# Fitting an antibody to an aromatic, basic surface

The site considered here, on an MmcQ/YjbR family DNA-binding protein from Bacteroidales, posed a mixed chemical problem. Aromatic and aliphatic side chains, which favor burial, lay among lysines and arginines, which need water or polar partners.

Target sequence: MNIEEFREYCLSMDGVTEKTPFGKFARRYDSILVFYILDHMFCFVDMDDFTSVTVKSTPEEIAEIRNRHLSVSNPLNQSLRHWIQLNLNGDIPDPEIYTLVQRAYTLVQSKYTPKKNP

Starting antibody Fv: VH: QVQLQQSGPRLVRPSQTLSLTCAISGDSVSSTSSLWSWIRQSPSRGLEWLGRTYYDSRWTNDYAVSVKSRITVNPDTSRNQFTLQLNSVTPEDTALYYCARLGYGKTPSYGAFDYWGQGTLVTVSS VL: QSALTQPASVSGSPGQSITISCTGTSSNIGFFDIVSWYQQHPDKAPKVLLYEVSKRPSGVSSRFSGSKSGNTASLTISGLQAEDQADYHCSSLDISSKWVFGGGTKLTVL

Backbone model:
Amino acid sequence: MNIEEFREYCLSMDGVTEKTPFGKFARRYDSILVFYILDHMFCFVDMDDFTSVTVKSTPEEIAEIRNRHLSVSNPLNQSLRHWIQLNLNGDIPDPEIYTLVQRAYTLVQSKYTPKKNP
Amino acid sequence: QVQLQQSGPRLVRPSQTLSLTCAISGDSVSSTSSLWSWIRQSPSRGLEWLGRTYYDSRWTNDYAVSVKSRITVNPDTSRNQFTLQLNSVTPEDTALYYCARLGYGKTPSYGAFDYWGQGTLVTVSS
Amino acid sequence: QSALTQPASVSGSPGQSITISCTGTSSNIGFFDIVSWYQQHPDKAPKVLLYEVSKRPSGVSSRFSGSKSGNTASLTISGLQAEDQADYHCSSLDISSKWVFGGGTKLTVL
């Protein structure tokens, strides 16, 4: 997949917005594109070096992904409890990458959906 | 040289709205290289980032979760200033309030609050 | 409580070196190299001392240095002087795109 295909996929999900939130005050990260649902991040990529997709997840799911696949890393060399970097063009098929992005969307959406809308 | 000058009432009653103004000289509130922020300080909480306004193709605001339901930060391009409104205040909102610029791109202190207003001590009391 | 943890106070004698720590998480200090330090004398606004972890603005003494390792940033003041007696604050960008501050550290010069 390429960045434009990936971006279009993320934006096709209901309520998704995108920002480059770091470039205004974190110049080194001005190519980081972040996808949000309900104003919370669920996925981010580097537009200038599209070699991976980083998604929100659970510690349990992350352990399962690491057991199935070698093409994974800690996002930006950091160990985050609820984030995993999926490296492209490795042992993770593109359809599974899209599935894990969809799971990240659902995870964040379900966590932050208000119990009752005013 | 960039200077930030604050003004506004120093005493506000509980349940009322706290309103402060920050006037800018040496820069423009609509500058695409600057983010305009409010930060407050209290003995119990230290420095606390409250929110910002900035222009990038459109006006954008971001607010701290702790005050998001009560805060508004507005630019005023005609007066080259920006304002803080904090609704429904309680004594816990008593603090020294600062406006500050976060610079990026061409600033000498990228990603830091490099210019601060003089501070306004706001007391919330009946 | 503050998102970043600093010691409440530190002290040192003139000529010594002291270090003030600022501990966050992998979502702020540990995520980006966007850490800044501020010096604040009584009744004054904070003044930027360091930016981008270790860079000094023009006019800031080379006695002030910064570093970070993992989730902890450090400010080191060498050759401690009486005028260094002040409050010191750390700040970091968080992956939420919002700014977080430490609780502040009061430095006493003995």

HC and LC denote the antibody's heavy and light chains, and each chain is numbered sequentially. Every structure and effect on binding came from a model that predicted the complex and scored its interface; nothing was measured.

## HC Y104Q and LC I34W

The starting design, the initial incumbent, had no reliable pose, so the contacts of HC Tyr104 (CDR-H3) and LC Ile34 (CDR-L1) were unknown. With glutamine and tryptophan in their places, the mutant scored below the incumbent. Its pose was also uncertain.

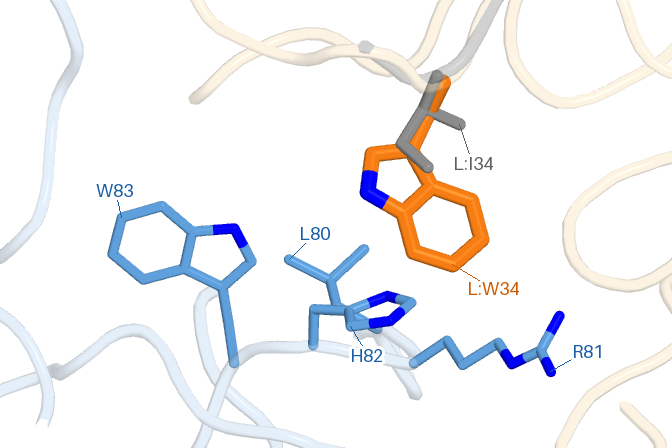
LC I34W near target Leu80, Arg81, His82 and Trp83, with the old side chain gray, the new one orange and target residues blue. The close-ups each come from a single predicted structure, whose polar contacts are dashed; the text counts only contacts that most of the models share.

## HC D56S

Serine removed the negative charge of HC Asp56 in CDR-H2. Computed binding went down, with no dependable pose to explain why.

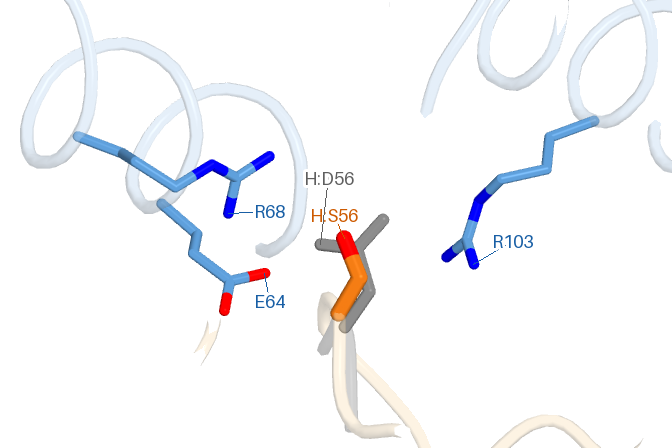
HC D56S with target Glu64, Arg68 and Arg103.

## HC D56N and HC Y110V

HC Asp56 became a neutral amide, while HC Tyr110 in CDR-H3 shrank to valine. This mutant was predicted to bind worse. Its placement remained unresolved.

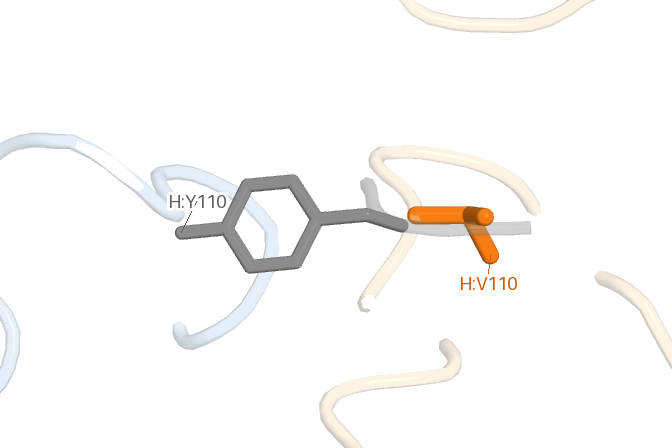
HC Y110V, with no target residue near enough to draw.

## HC R52A and LC F32W

HC Arg52 in CDR-H2 was cut to alanine, and LC Phe32 in CDR-L1 was enlarged to tryptophan. The pair scored below the starting design, again without interpretable contacts.

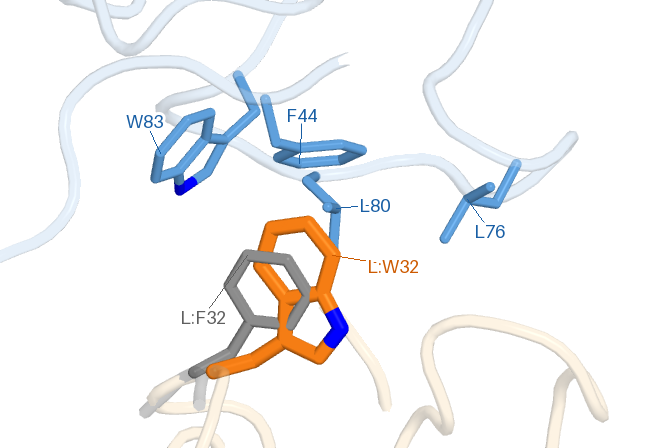
LC F32W with target Phe44, Leu76, Leu80 and Trp83.

## HC Y104T and LC S96D

Threonine replaced HC Tyr104, and aspartate replaced LC Ser96 in CDR-L3; neither old residue had known partners. Computed binding went up sharply, and this mutant became the incumbent.

In the now credible pose, HC Thr104 rested against target Lys24, while LC Asp96 only grazed target Asp39 and His40. Threonine may have fitted this target loop more easily than a bulky ring, but neither change was tested alone.

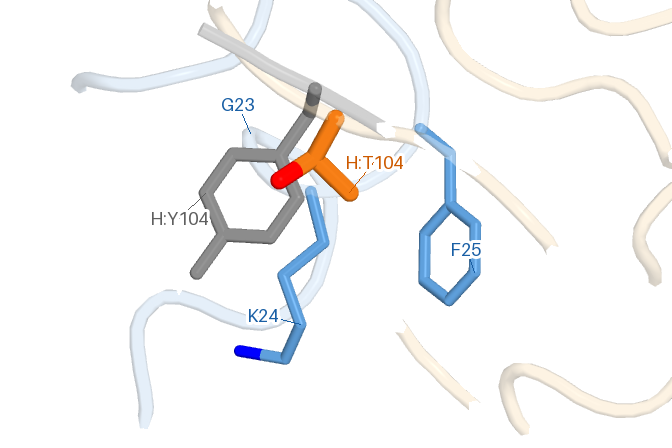
HC Y104T with target Gly23, Lys24 and Phe25.

## HC L35I and LC F32Y

HC Leu35 in CDR-H1 lay against target Lys24 and Phe25, and LC Phe32 against target Phe22, Tyr29 and Leu76. With isoleucine and tyrosine substituted, the mutant scored far below the incumbent. It had no reliable pose; the shifted branch or the added hydroxyl may have disturbed hydrophobic packing.

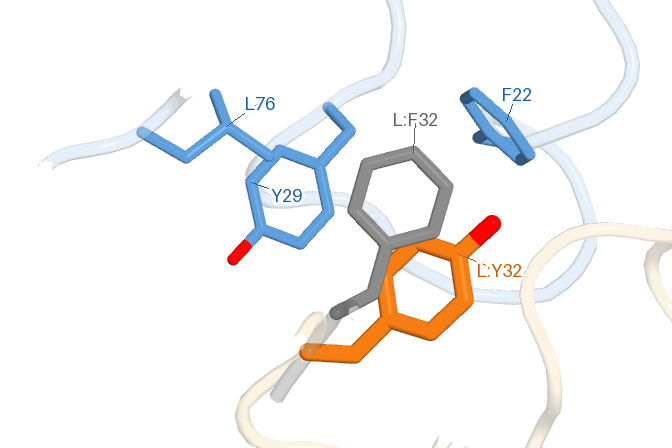
LC F32Y with target Phe22, Tyr29 and Leu76.

## HC Y110S and LC D96S

HC Tyr110 hydrogen-bonded to the backbone of target Gly23 and lay along Lys24 through Arg27, while LC Asp96 brushed target Asp39 and His40. When both became serine, computed binding went down steeply and the pose became uncertain. Either loss could have been responsible.

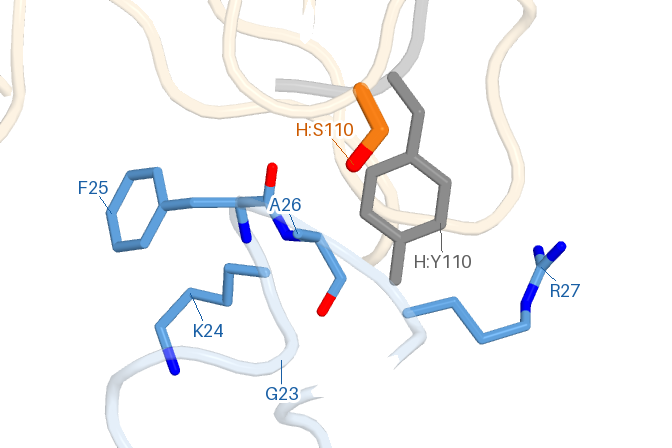
HC Y110S with target Gly23 through Arg27.

## LC F32L

Leucine replaced LC Phe32, whose ring touched target Phe22, Tyr29 and Leu76. The mutant was predicted to bind better and became the incumbent.

Leucine kept the same partners. Nearby, LC Phe31 gained target Phe22 and lost target Trp83, which LC Ile95 now contacted. A smaller hydrophobic side chain probably let its neighbors settle more favorably.

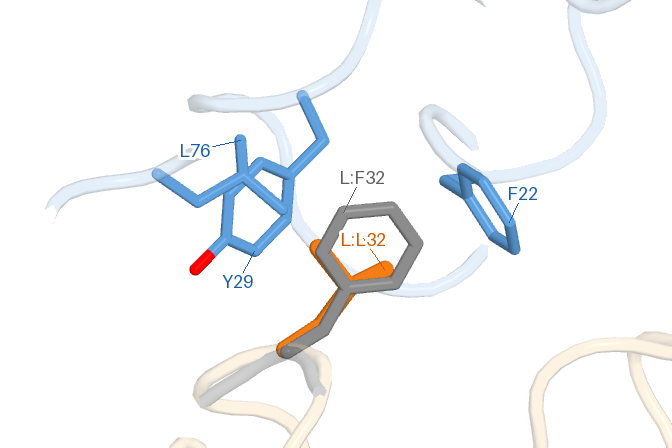
LC F32L with target Phe22, Tyr29 and Leu76.

## LC L93F

LC Leu93 in CDR-L3, nestled against target Phe22 and Phe25, became phenylalanine. This mutant scored far below the incumbent. The antibody adopted a different pose, with the new ring against target Leu76 and Gln78, suggesting that the extra bulk fitted the original arrangement poorly.

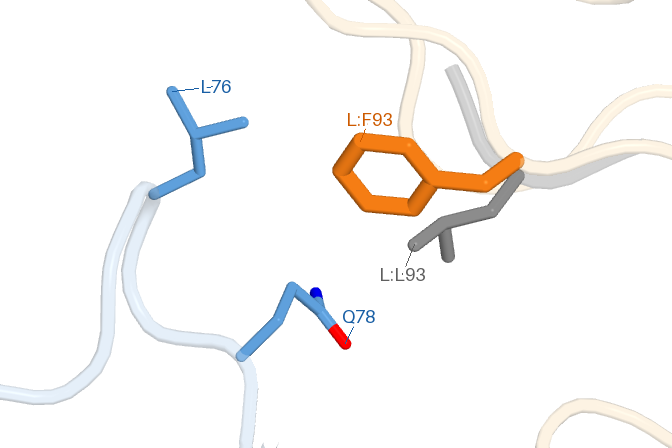
LC L93F with target Leu76 and Gln78.

## LC D94T and LC I95E

In CDR-L3, LC Asp94 made only glancing contact with target Phe22, and LC Ile95 sat against target Met41 and Trp83. They became threonine and glutamate, respectively. Computed binding went up, and both changes were carried forward.

LC Glu95 formed a salt bridge with target Lys56 and a hydrogen bond with Trp83. LC Thr94 had no persistent partner, and LC Ser97 gained contact with target Phe25. Moving the acid along the loop plausibly put its charge to use, although the changes were not separated.

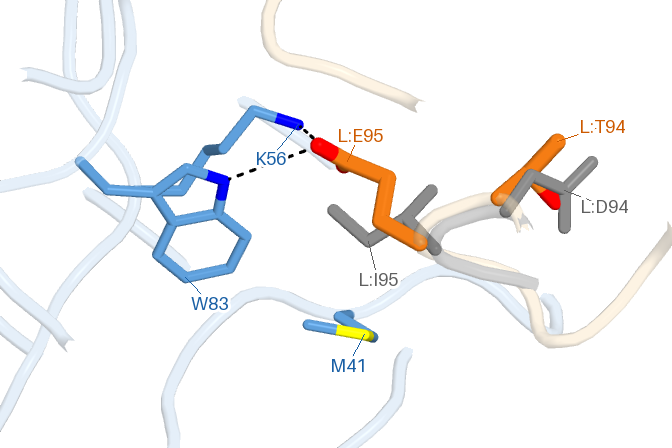
LC I95E and LC D94T with target Met41, Lys56 and Trp83.

## LC L32D and LC E95Y

Aspartate replaced LC Leu32 amid target Phe22, Tyr29 and Leu76, and tyrosine replaced LC Glu95, the partner of target Lys56 and Trp83. The mutant was predicted to bind far worse and could not be placed reliably. Putting charge in a hydrophobic patch and removing a salt bridge were both plausible costs.

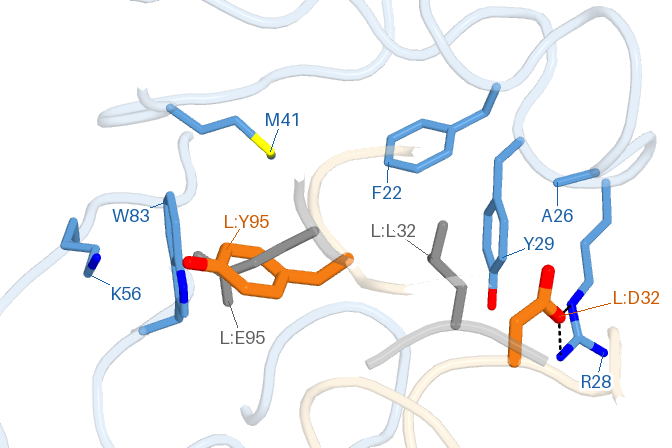
LC L32D and LC E95Y with target residues including Phe22, Tyr29, Lys56 and Trp83.

## LC D33N and LC E95V

LC Asp33 in CDR-L1 lay against target Arg28 in a salt bridge and hydrogen-bonded to Gln78 and, through its backbone, Tyr29. It became asparagine, while LC Glu95, paired with target Lys56 and Trp83, became valine. The mutant scored below the incumbent.

Asparagine retained only the backbone bond, and valine just brushed target Phe22 and Met41. Losing either or both salt bridges likely contributed.

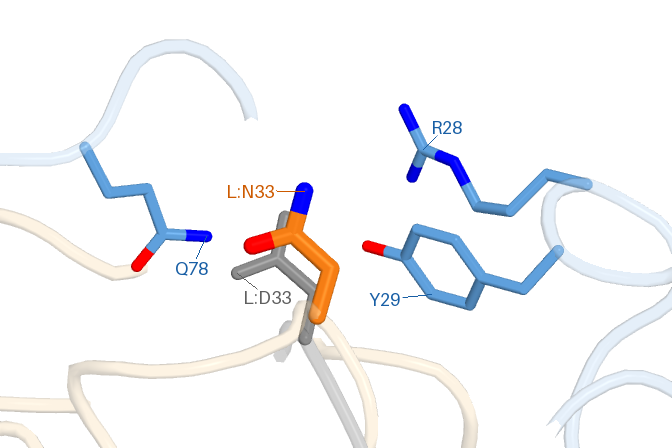
LC D33N with target Arg28, Tyr29 and Gln78.

## LC L93F alongside Thr94 and Glu95

LC Leu93, still against target Phe22 and Phe25, was changed to phenylalanine in the updated loop. Computed binding went down, though less steeply than in the earlier background.

This time the ring kept both partners, but other contacts shifted. LC Phe31 lost target Phe44, LC Ser97 lost target Phe25, and LC Lys55 approached the like-charged target Arg28. Such disturbances apparently outweighed gains that included a hydrogen bond from LC Lys68 to target Gln78.

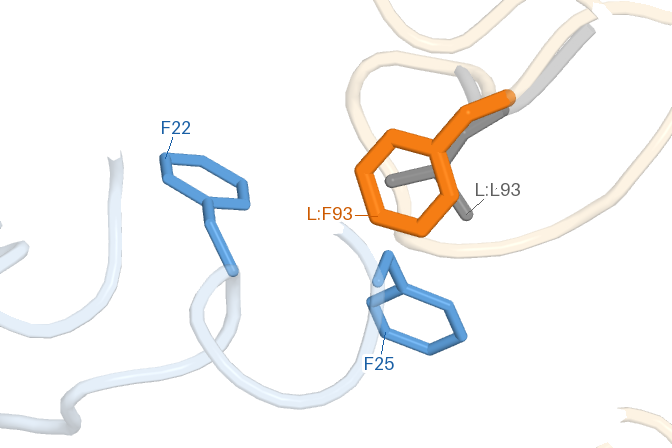
LC L93F with target Phe22 and Phe25.

## HC Y110L

Leucine replaced HC Tyr110, which spanned target Gly23 through Arg27. The mutant scored about level with the incumbent, which was retained.

Leucine scarcely reached target Phe25, and LC Glu52 lost its salt bridge to target Arg28. These losses did not explain the unchanged outcome, a reminder that a residue with extensive contacts can still be replaceable.

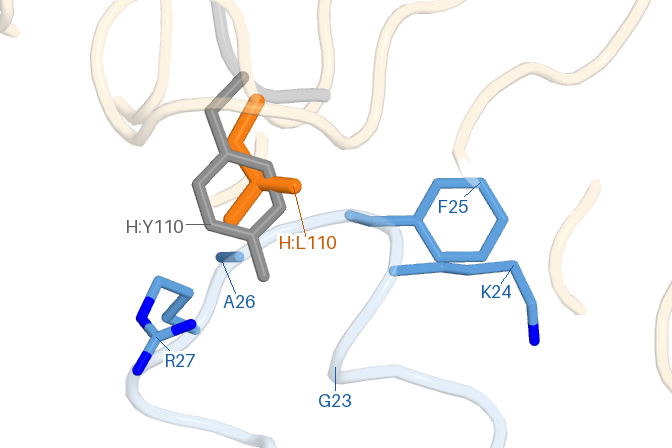
HC Y110L with target Gly23 through Arg27.

## HC L102G and LC G30Y

HC Leu102 in CDR-H3 pressed against target Phe25, while LC Gly30 in CDR-L1 skimmed target Gln78 and Leu80. With glycine and tyrosine in their respective places, the mutant was predicted to bind far worse.

HC Gly102 made no lasting contact, and LC Tyr30 merely grazed target Gln78. LC Phe31 lost target Met41 and Phe44, and LC Glu95 gained contact with Met41 but lost its hydrogen bond to target Trp83. A gap beside Phe25, a distorted CDR-L1, or both could have been the cause.

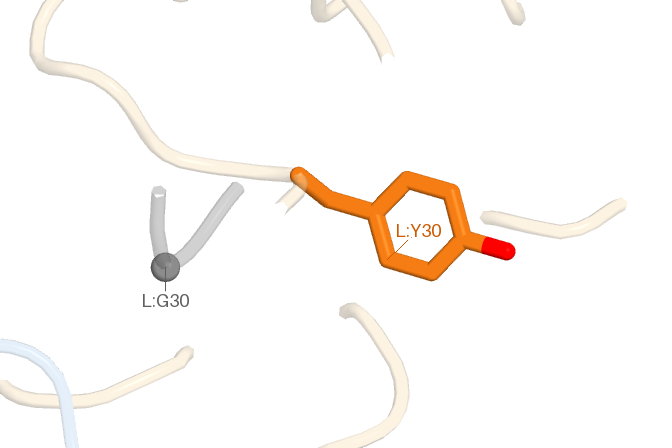
LC G30Y, with no target residue near enough to draw.

## HC Y54A

HC Tyr54 in CDR-H2, which flanked target Lys24, was trimmed to alanine. Computed binding went down sharply.

Alanine had no stable partner. Although HC Gly105 gained a backbone hydrogen bond with target Lys24, HC Leu35 lost that lysine, HC Tyr110 lost its bond to target Gly23, and LC Phe31 lost target Phe44. The ring probably helped hold the lysine and its loop in position.

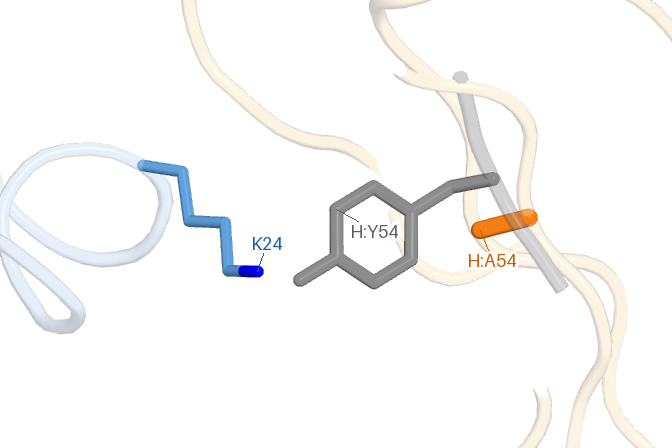
HC Y54A with target Lys24.

## What the predictions favored

The best design combined HC Y104T with LC F32L, D94T, I95E and S96D. It scored far above the start and had a confidently modelled interface.

Final sequence: VH: QVQLQQSGPRLVRPSQTLSLTCAISGDSVSSTSSLWSWIRQSPSRGLEWLGRTYYDSRWTNDYAVSVKSRITVNPDTSRNQFTLQLNSVTPEDTALYYCARLGTGKTPSYGAFDYWGQGTLVTVSS VL: QSALTQPASVSGSPGQSITISCTGTSSNIGFLDIVSWYQQHPDKAPKVLLYEVSKRPSGVSSRFSGSKSGNTASLTISGLQAEDQADYHCSSLTEDSKWVFGGGTKLTVL

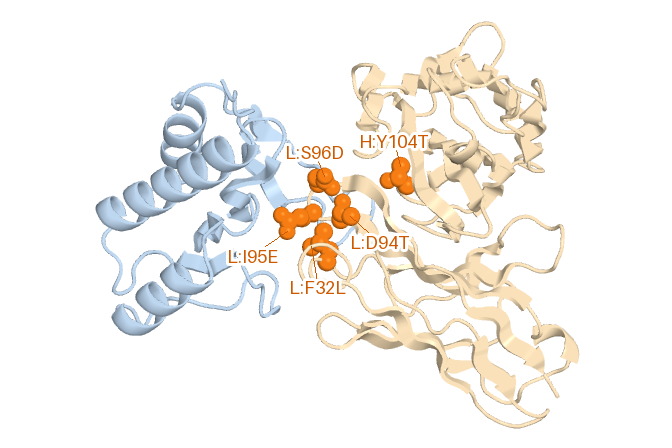
The whole final complex, with the target pale blue, the antibody pale orange and side chains differing from the start as orange spheres.

The predictions favored hydrophobic cover for target Phe22, Phe25 and Tyr29, supplied by LC Phe31, Leu32, Ile34, Leu93 and Trp99 and HC Leu35 and Leu102. At LC 32 and 93, leucine scored above phenylalanine. Target Lys24 was enclosed by the ring of HC Tyr54, the small, polar HC Thr104 and the acidic HC Asp56. Acids met other basic residues too: LC Asp33 and Glu52 paired with target Arg28, and LC Glu95 with target Lys56. Many of these roles rested on modelled contacts or paired changes, and HC Tyr110 could give way to leucine.

The clearest changes to avoid were trimming HC Tyr54 and enlarging LC Leu93. Paired changes also argued, less directly, against charge at LC 32, glycine at HC 102 and removing the acids at LC 33 and 95.